Researcher: The target is an excisionase family DNA binding protein, and the binder is an antibody Fv directed at a site of helices and loops.

Target sequence: MAYRPVLLSPSDIAHLIGKPVGTVKRWASEGRITSHDGRYDYLEVRDVATGGIKVPPKRTLQAAA

Starting Fv: VH: QVQLVQSGAEVKKPGASVKVSCKAFGYTFTDNFMHWVRQAPGQGLEWVGWIIPYNGTTNYAQKFQGRVTMTRDTSISTAYMELSRLRSDDTAVYYCARLSVGLHALSIWGQGTMVTVSS VL: DIQMTQSPSSVSASVGDRVTIACRASESISNYLNWYQQRPGKAPQLLIYAAYNLHSGVPSRFSGSGSGTDFTLTINSLQPEDFATYYCQQQYGLALTFGGGTKLEIK

The predicted pose of the binder on its target:
Amino acid sequence: MAYRPVLLSPSDIAHLIGKPVGTVKRWASEGRITSHDGRYDYLEVRDVATGGIKVPPKRTLQAAA
Amino acid sequence: QVQLVQSGAEVKKPGASVKVSCKAFGYTFTDNFMHWVRQAPGQGLEWVGWIIPYNGTTNYAQKFQGRVTMTRDTSISTAYMELSRLRSDDTAVYYCARLSVGLHALSIWGQGTMVTVSS
Amino acid sequence: DIQMTQSPSSVSASVGDRVTIACRASESISNYLNWYQQRPGKAPQLLIYAAYNLHSGVPSRFSGSGSGTDFTLTINSLQPEDFATYYCQQQYGLALTFGGGTKLEIK
């Protein structure tokens, strides 16, 4: 079954993750999180924030969004 | 003092709907996911869904999809859960619970709302 | 959905005992595992988050361990106030699931 992400703007995701917007944008520029037309997957950003990203694929977006 | 205060107990007949409220105190209501969790008498905890009060986005457990609606009114810091087409096995205590951003856990719980469905 | 299996479903123990409760996930959830304590007639309370971190105010006799699929909650030197039901819960996905609970009763 395909994973359906919660995609949020940089400011919204920074708000819900409890990080400065600049930090989220820096993670994007470093390639640690994936941009989807300027929006980001909540769980992907959370995983970077917590350091818990060692267990990927069931939450990975379907290719070709 | 961070607190979630829920509406009072409800008694409903099968086929009816119920709407439970959860008012937030002591924090910025829009900063956190709000979850709903229920517990039938003598049973374990069952996740119903969540809402992001910031933008109204919801996610429901598949079991409740089509029967549950979660909403909020940010002007009064209140979340709502409405469950329709009630049946006897919906009898439970319904809790709201706030997701803590830093902990990624349900750190604050409401006192619970007993919903009894009986013919 | 990620299935969470707790064991045992109940345990009878005495004050001063060491109690261990197991929780298993049907797929890896990294360390996104929380533990809650629920006393009779009360709402659940957060005990441990991210598998092993004690929530504020939780006594040090509580500890959590594990990663991936297998997790444990340990209570060292059980106290009278610890007789409650304990739930594990995965925070890995967008949809949460709880274990079935472990009722800790006084012997």

How do they meet?

Modeller: All the structures and binding outcomes here come from computation, and none from measurement. Antibody residues carry HC or LC for heavy or light chain, numbered sequentially along each. The heavy chain covers target D12, H15, L16 and I17, while the light chain meets target L43, D47 and nearby loops. Both reach target V6 and R46.

Researcher: What about LC L94K? This CDR-L3 leucine rests against target Y3, V6 and L43.

Modeller: It is predicted to be strongly deleterious. No reliable pose emerges, perhaps because this arrangement puts a charge into a hydrophobic patch.

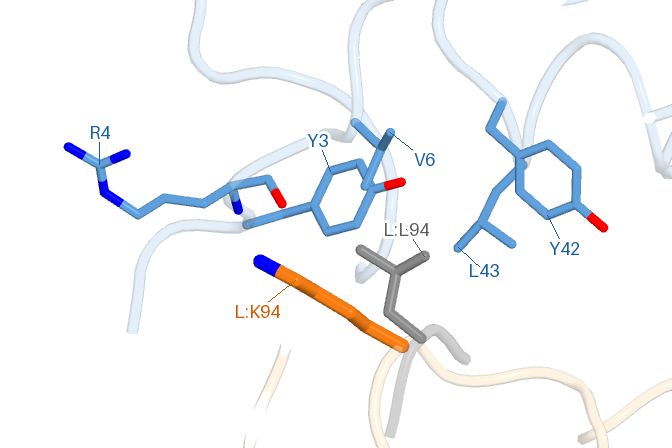
LC L94K overlaid on the parent pose, with the old side chain gray, the new one orange, and target residues including Y3, V6 and L43 blue. Here and below, any dashes link polar atoms that lie close in one sampled model; only those that persist from model to model count as bonds in the text.

Researcher: And HC I52V + LC Y32R + LC Y92R? HC I52 touches target L16. LC Y32 lies against target R46 and hydrogen-bonds to D47 and T50, while LC Y92 contacts target R46, V55 and P56.

Modeller: The combination is predicted to be strongly deleterious, with no dependable pose. Two arginines near target R46 may be repelled, but no replacement can be blamed individually.

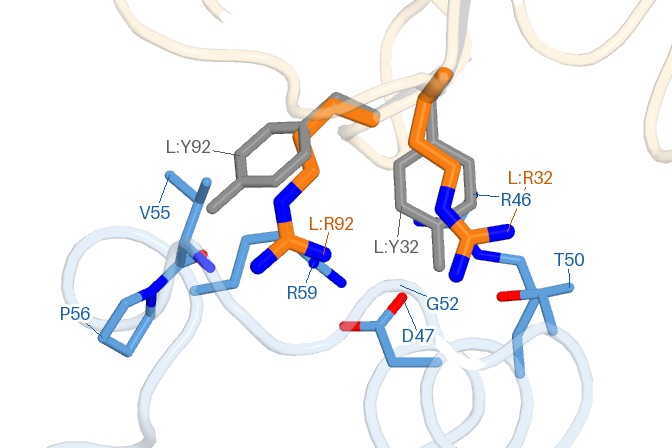
LC Y32R + LC Y92R on the parent pose, near target R46, D47 and V55.

Researcher: LC A95, in CDR-L3, has no steady target contact. What does LC A95L do?

Modeller: The prediction is deleterious. Leucine finds no lasting partner either, and HC F33 loses target L16, suggesting an indirect disturbance.

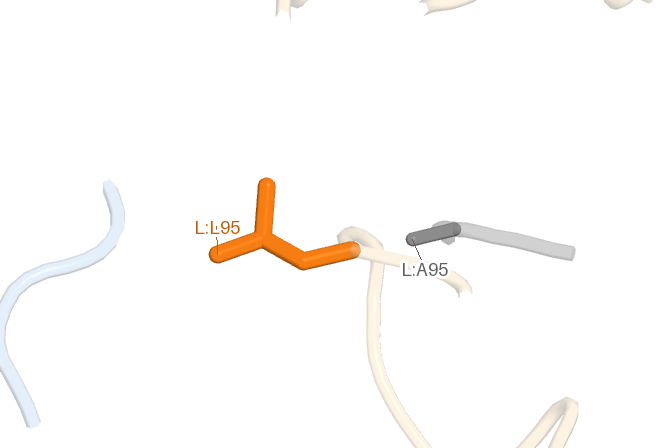
LC A95L, with no target residue close enough to draw.

Researcher: HC D31, in CDR-H1, hydrogen-bonds to target H15. How does HC D31P fare?

Modeller: It is predicted to be deleterious. Proline leans against target H15, but neighbouring HC T30 loses its backbone hydrogen bond to that histidine. The rigid ring may distort the loop.

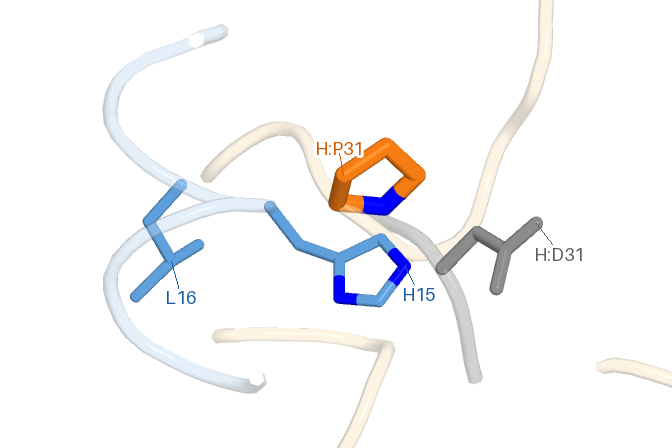
HC D31P beside target H15 and L16.

Researcher: Take LC Y92L. This CDR-L3 tyrosine sits against target V55, hydrogen-bonds to the backbone of target P56, and bonds through its own backbone to target R46.

Modeller: A strongly deleterious effect is predicted, and the antibody cannot be placed with confidence. Leucine lacks both ring and hydroxyl, so it probably suits this partly polar spot poorly.

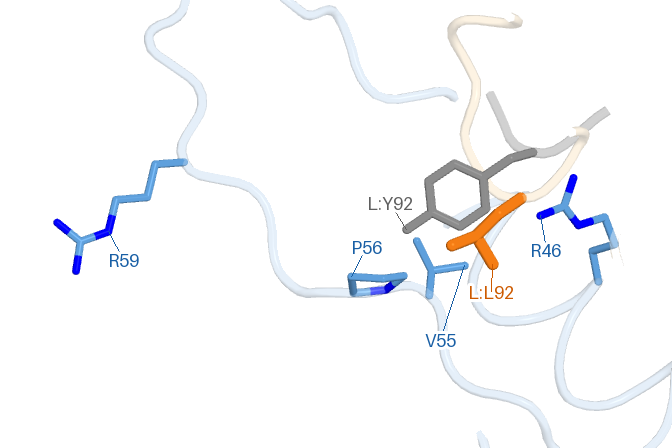
LC Y92L beside target R46, V55 and P56.

Researcher: What of LC Y32D, replacing the CDR-L1 tyrosine that meets target R46, D47 and T50?

Modeller: That is predicted to be strongly deleterious. The pose is uncertain, but aspartate plausibly falls short of the tyrosine's partners and brings a negative charge near target D47.

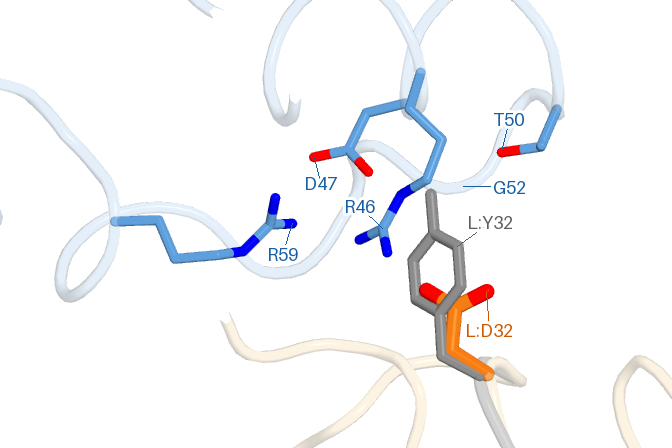
LC Y32D on the parent pose, near target R46, D47 and T50.

Researcher: And HC D31S, at the aspartate that bonds to target H15?

Modeller: This variant is predicted to be beneficial and becomes the parent sequence. Serine only grazes target H15 and L16, while LC Y32 gains contact with target I53. The aspartate's hydrogen bond seems dispensable, and serine may spare the loop the constraint of proline.

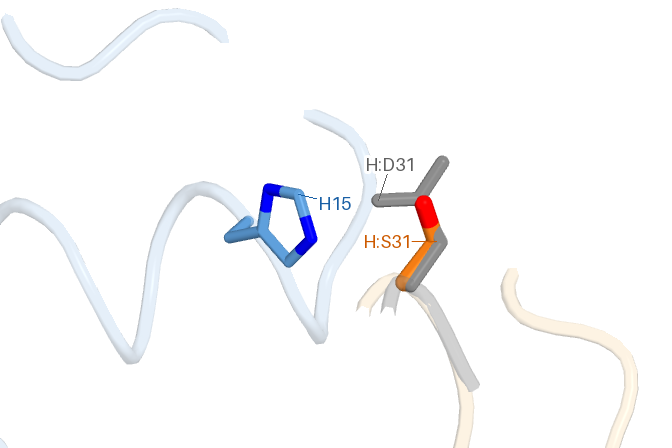
HC D31S beside target H15.

Researcher: How does LC L94K fare in this parent, where the leucine contacts target V6 and L43?

Modeller: Again it is predicted to be strongly deleterious, without a trustworthy pose. Losing hydrophobic packing with nothing to compensate remains a likely cause.

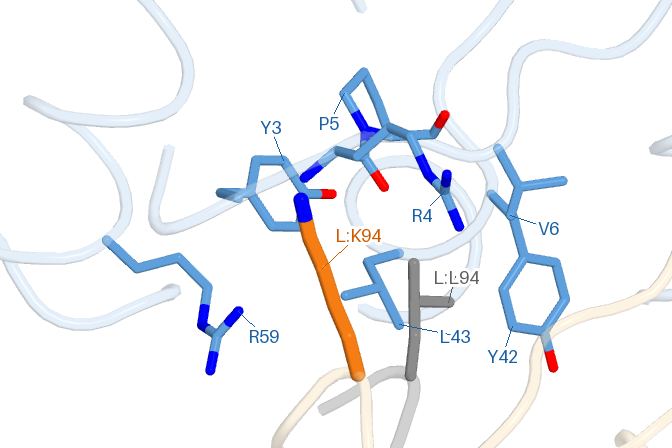
LC L94K on the parent pose, near target R4, V6 and L43.

Researcher: And LC A95L here, with the alanine still lacking a steady partner?

Modeller: The predicted effect is deleterious. Leucine just brushes target A2, which does not explain the decline.

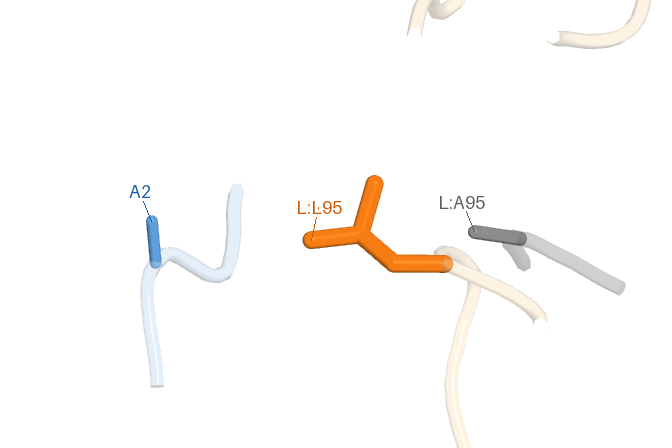
LC A95L beside target A2.

Researcher: HC L99, in CDR-H3, lightly touches target Y42. What happens with HC L99I?

Modeller: It is predicted to be deleterious. That light contact disappears and the pose moves. HC I52 loses target L16, HC V101 trades target L16 and I17 for G18, and HC H104 picks up target I17. Branching nearer the backbone may reshape the loop.

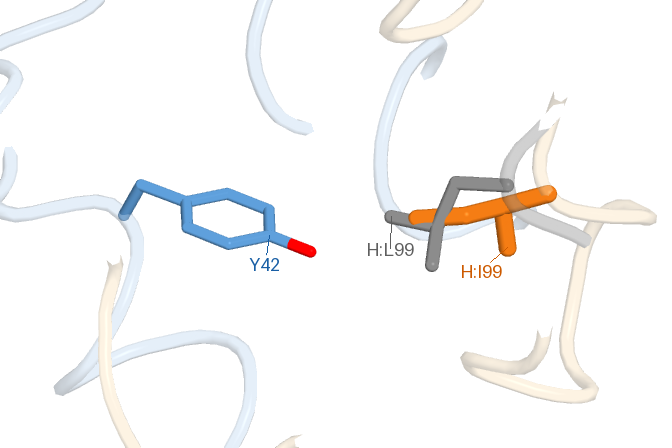
HC L99I beside target Y42.

Researcher: What about LC Y92N? The tyrosine currently contacts target V55 and bonds through its backbone to target R46.

Modeller: Asparagine is predicted to be deleterious. The backbone bond survives, but the packing against target V55 goes, and LC Y32 loses target I53. The aromatic ring probably helps hold this target loop.

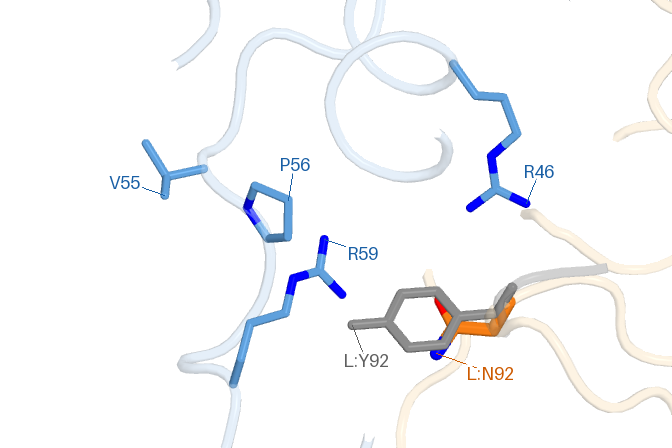
LC Y92N beside target R46, V55 and P56.

Researcher: Consider LC N53F + LC L94K + LC A95L. LC N53, in CDR-L2, and LC A95 have no steady contacts, while LC L94 rests on target V6 and L43.

Modeller: Together they are predicted to be strongly beneficial, and all three join HC D31S in the parent sequence. The pose changes. LC F53 lies against target I53, LC K94 and LC L95 both contact target R4, and the lysine forms a backbone-to-backbone hydrogen bond with that arginine. HC T30 gains a hydrogen bond to target H15, HC F33 reaches target V6, and HC I52 reaches target L8. Meanwhile HC F33 and HC V101 release target L16, and HC H104 leaves target R46.

LC L94K and LC A95L are each predicted to be deleterious alone, so the new pose probably gives them different roles. LC N53F is never tried alone, so the credit belongs to the combination.

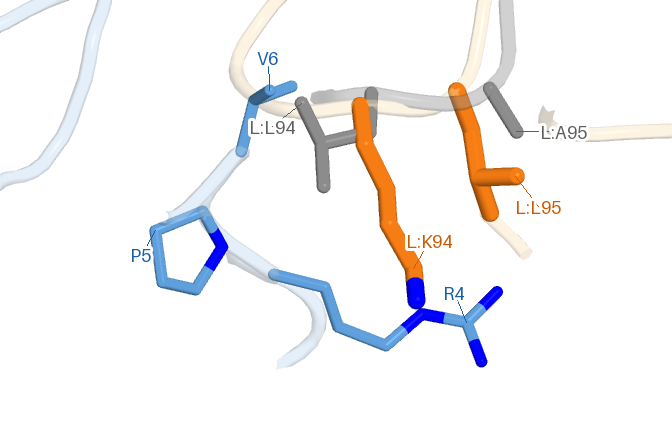
LC L94K + LC A95L near target R4, P5 and V6, with the old binder overlaid on the new pose.

Researcher: What of HC H104W + LC Y52P + LC Y92L? HC H104, in CDR-H3, now touches target L43. LC Y52, in CDR-L2, meets target V55 and P56, and LC Y92 meets target Y3.

Modeller: This set is predicted to be strongly deleterious. Tryptophan contacts target Y42 and L43 and leucine keeps target Y3, but proline has no steady partner. The antibody shifts, target Y42 passes from HC F33 to HC V101, and LC Y32 loses its bond to target D47. The lost contacts may matter, though the replacements cannot be separated.

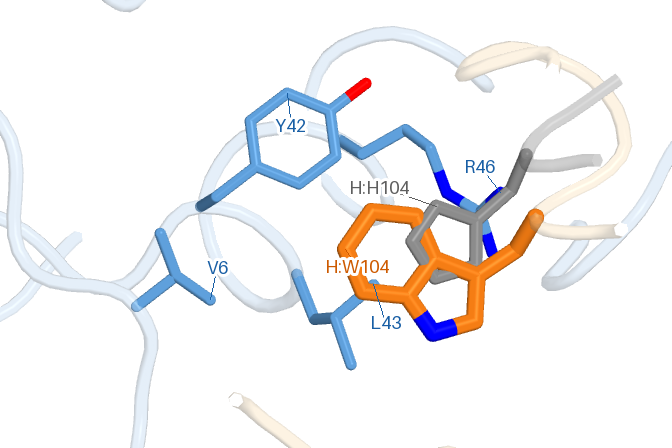
HC H104W beside target Y42, L43 and R46.

Researcher: And HC S107D, at a CDR-H3 serine with no lasting target contact?

Modeller: It is predicted to be beneficial and enters the parent sequence. Aspartate makes no steady contact either, so the interface contacts leave the gain unexplained.

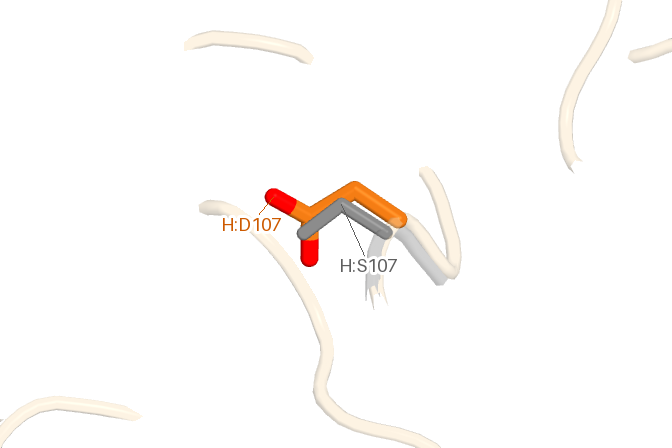
HC S107D, with no target residue near enough to show.

Researcher: LC G93, in CDR-L3, skims target Y3, R4 and L43. How about LC G93M?

Modeller: The prediction is strongly deleterious, with no convincing pose. There may be no room for methionine, or the loop may need glycine's backbone freedom.

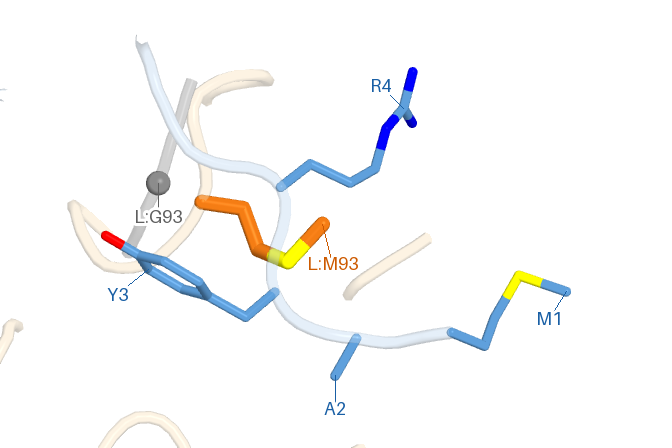
LC G93M on the parent pose, near target A2, Y3 and R4.

Researcher: HC N55, in CDR-H2, touches target D12 and hydrogen-bonds to it. What does HC N55G do?

Modeller: It is predicted to be deleterious. Glycine loses target D12 and the pose shifts: HC F33 regains target L16 and LC K94 reaches target V6, but LC A50 loses target I53. The amide's hydrogen bond probably helps position the antibody.

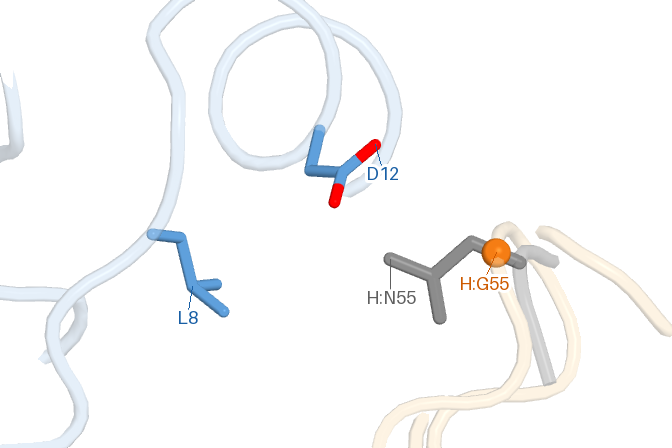
HC N55G beside target L8 and D12.

Researcher: And LC Y32F? The tyrosine now lies against target L43 and D47, hydrogen-bonding to the latter.

Modeller: Phenylalanine is predicted to be strongly deleterious, leaving no reliable pose. Only the hydroxyl is removed, which suggests that its bond to target D47 is an anchor.

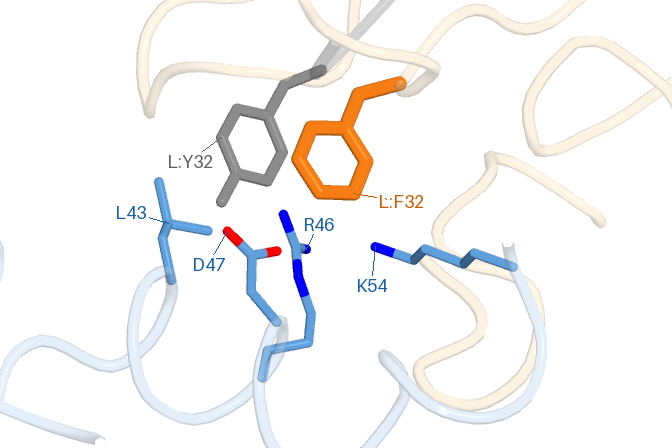
LC Y32F on the parent pose, near target L43, R46 and D47.

Researcher: Which variant ranks highest overall?

Modeller: HC D31S + HC S107D + LC N53F + LC L94K + LC A95L. Relative to the start it is predicted to be strongly beneficial, with a confidently modelled interface.

Final Fv: VH: QVQLVQSGAEVKKPGASVKVSCKAFGYTFTSNFMHWVRQAPGQGLEWVGWIIPYNGTTNYAQKFQGRVTMTRDTSISTAYMELSRLRSDDTAVYYCARLSVGLHALDIWGQGTMVTVSS VL: DIQMTQSPSSVSASVGDRVTIACRASESISNYLNWYQQRPGKAPQLLIYAAYFLHSGVPSRFSGSGSGTDFTLTINSLQPEDFATYYCQQQYGKLLTFGGGTKLEIK

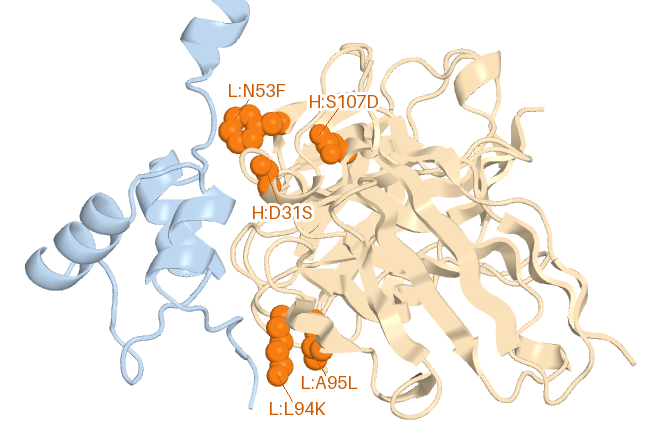
The whole final complex, with the target pale blue, the binder pale orange, and side chains that differ from the start as orange spheres.

Researcher: What does this target want from a binder?

Modeller: The predictions favor hydrogen-bonding side chains facing its aspartates: tyrosine at LC 32 for target D47, and asparagine at HC 55 for target D12. Hydrophobic packing surrounds these, with HC F33, HC W50, HC I52 and HC V101 covering target V6, L8, L16, I17 and Y42. The CDR-H3 backbone bonds to target R46, and HC T30 to target H15.

They also favor LC F53, LC K94 and LC L95 as a set, with the ring against target I53 and P56 and the other two against target R4. The lysine is tolerated beside that like charge, while LC D1 forms a salt bridge to the same arginine. Serine is preferred at HC 31, aspartate at HC 107, and tyrosine at LC 92.

They argue against removing the LC Y32 hydroxyl, adding bulk at LC G93, placing proline at HC 31 or isoleucine at HC 99, and introducing LC L94K or LC A95L alone.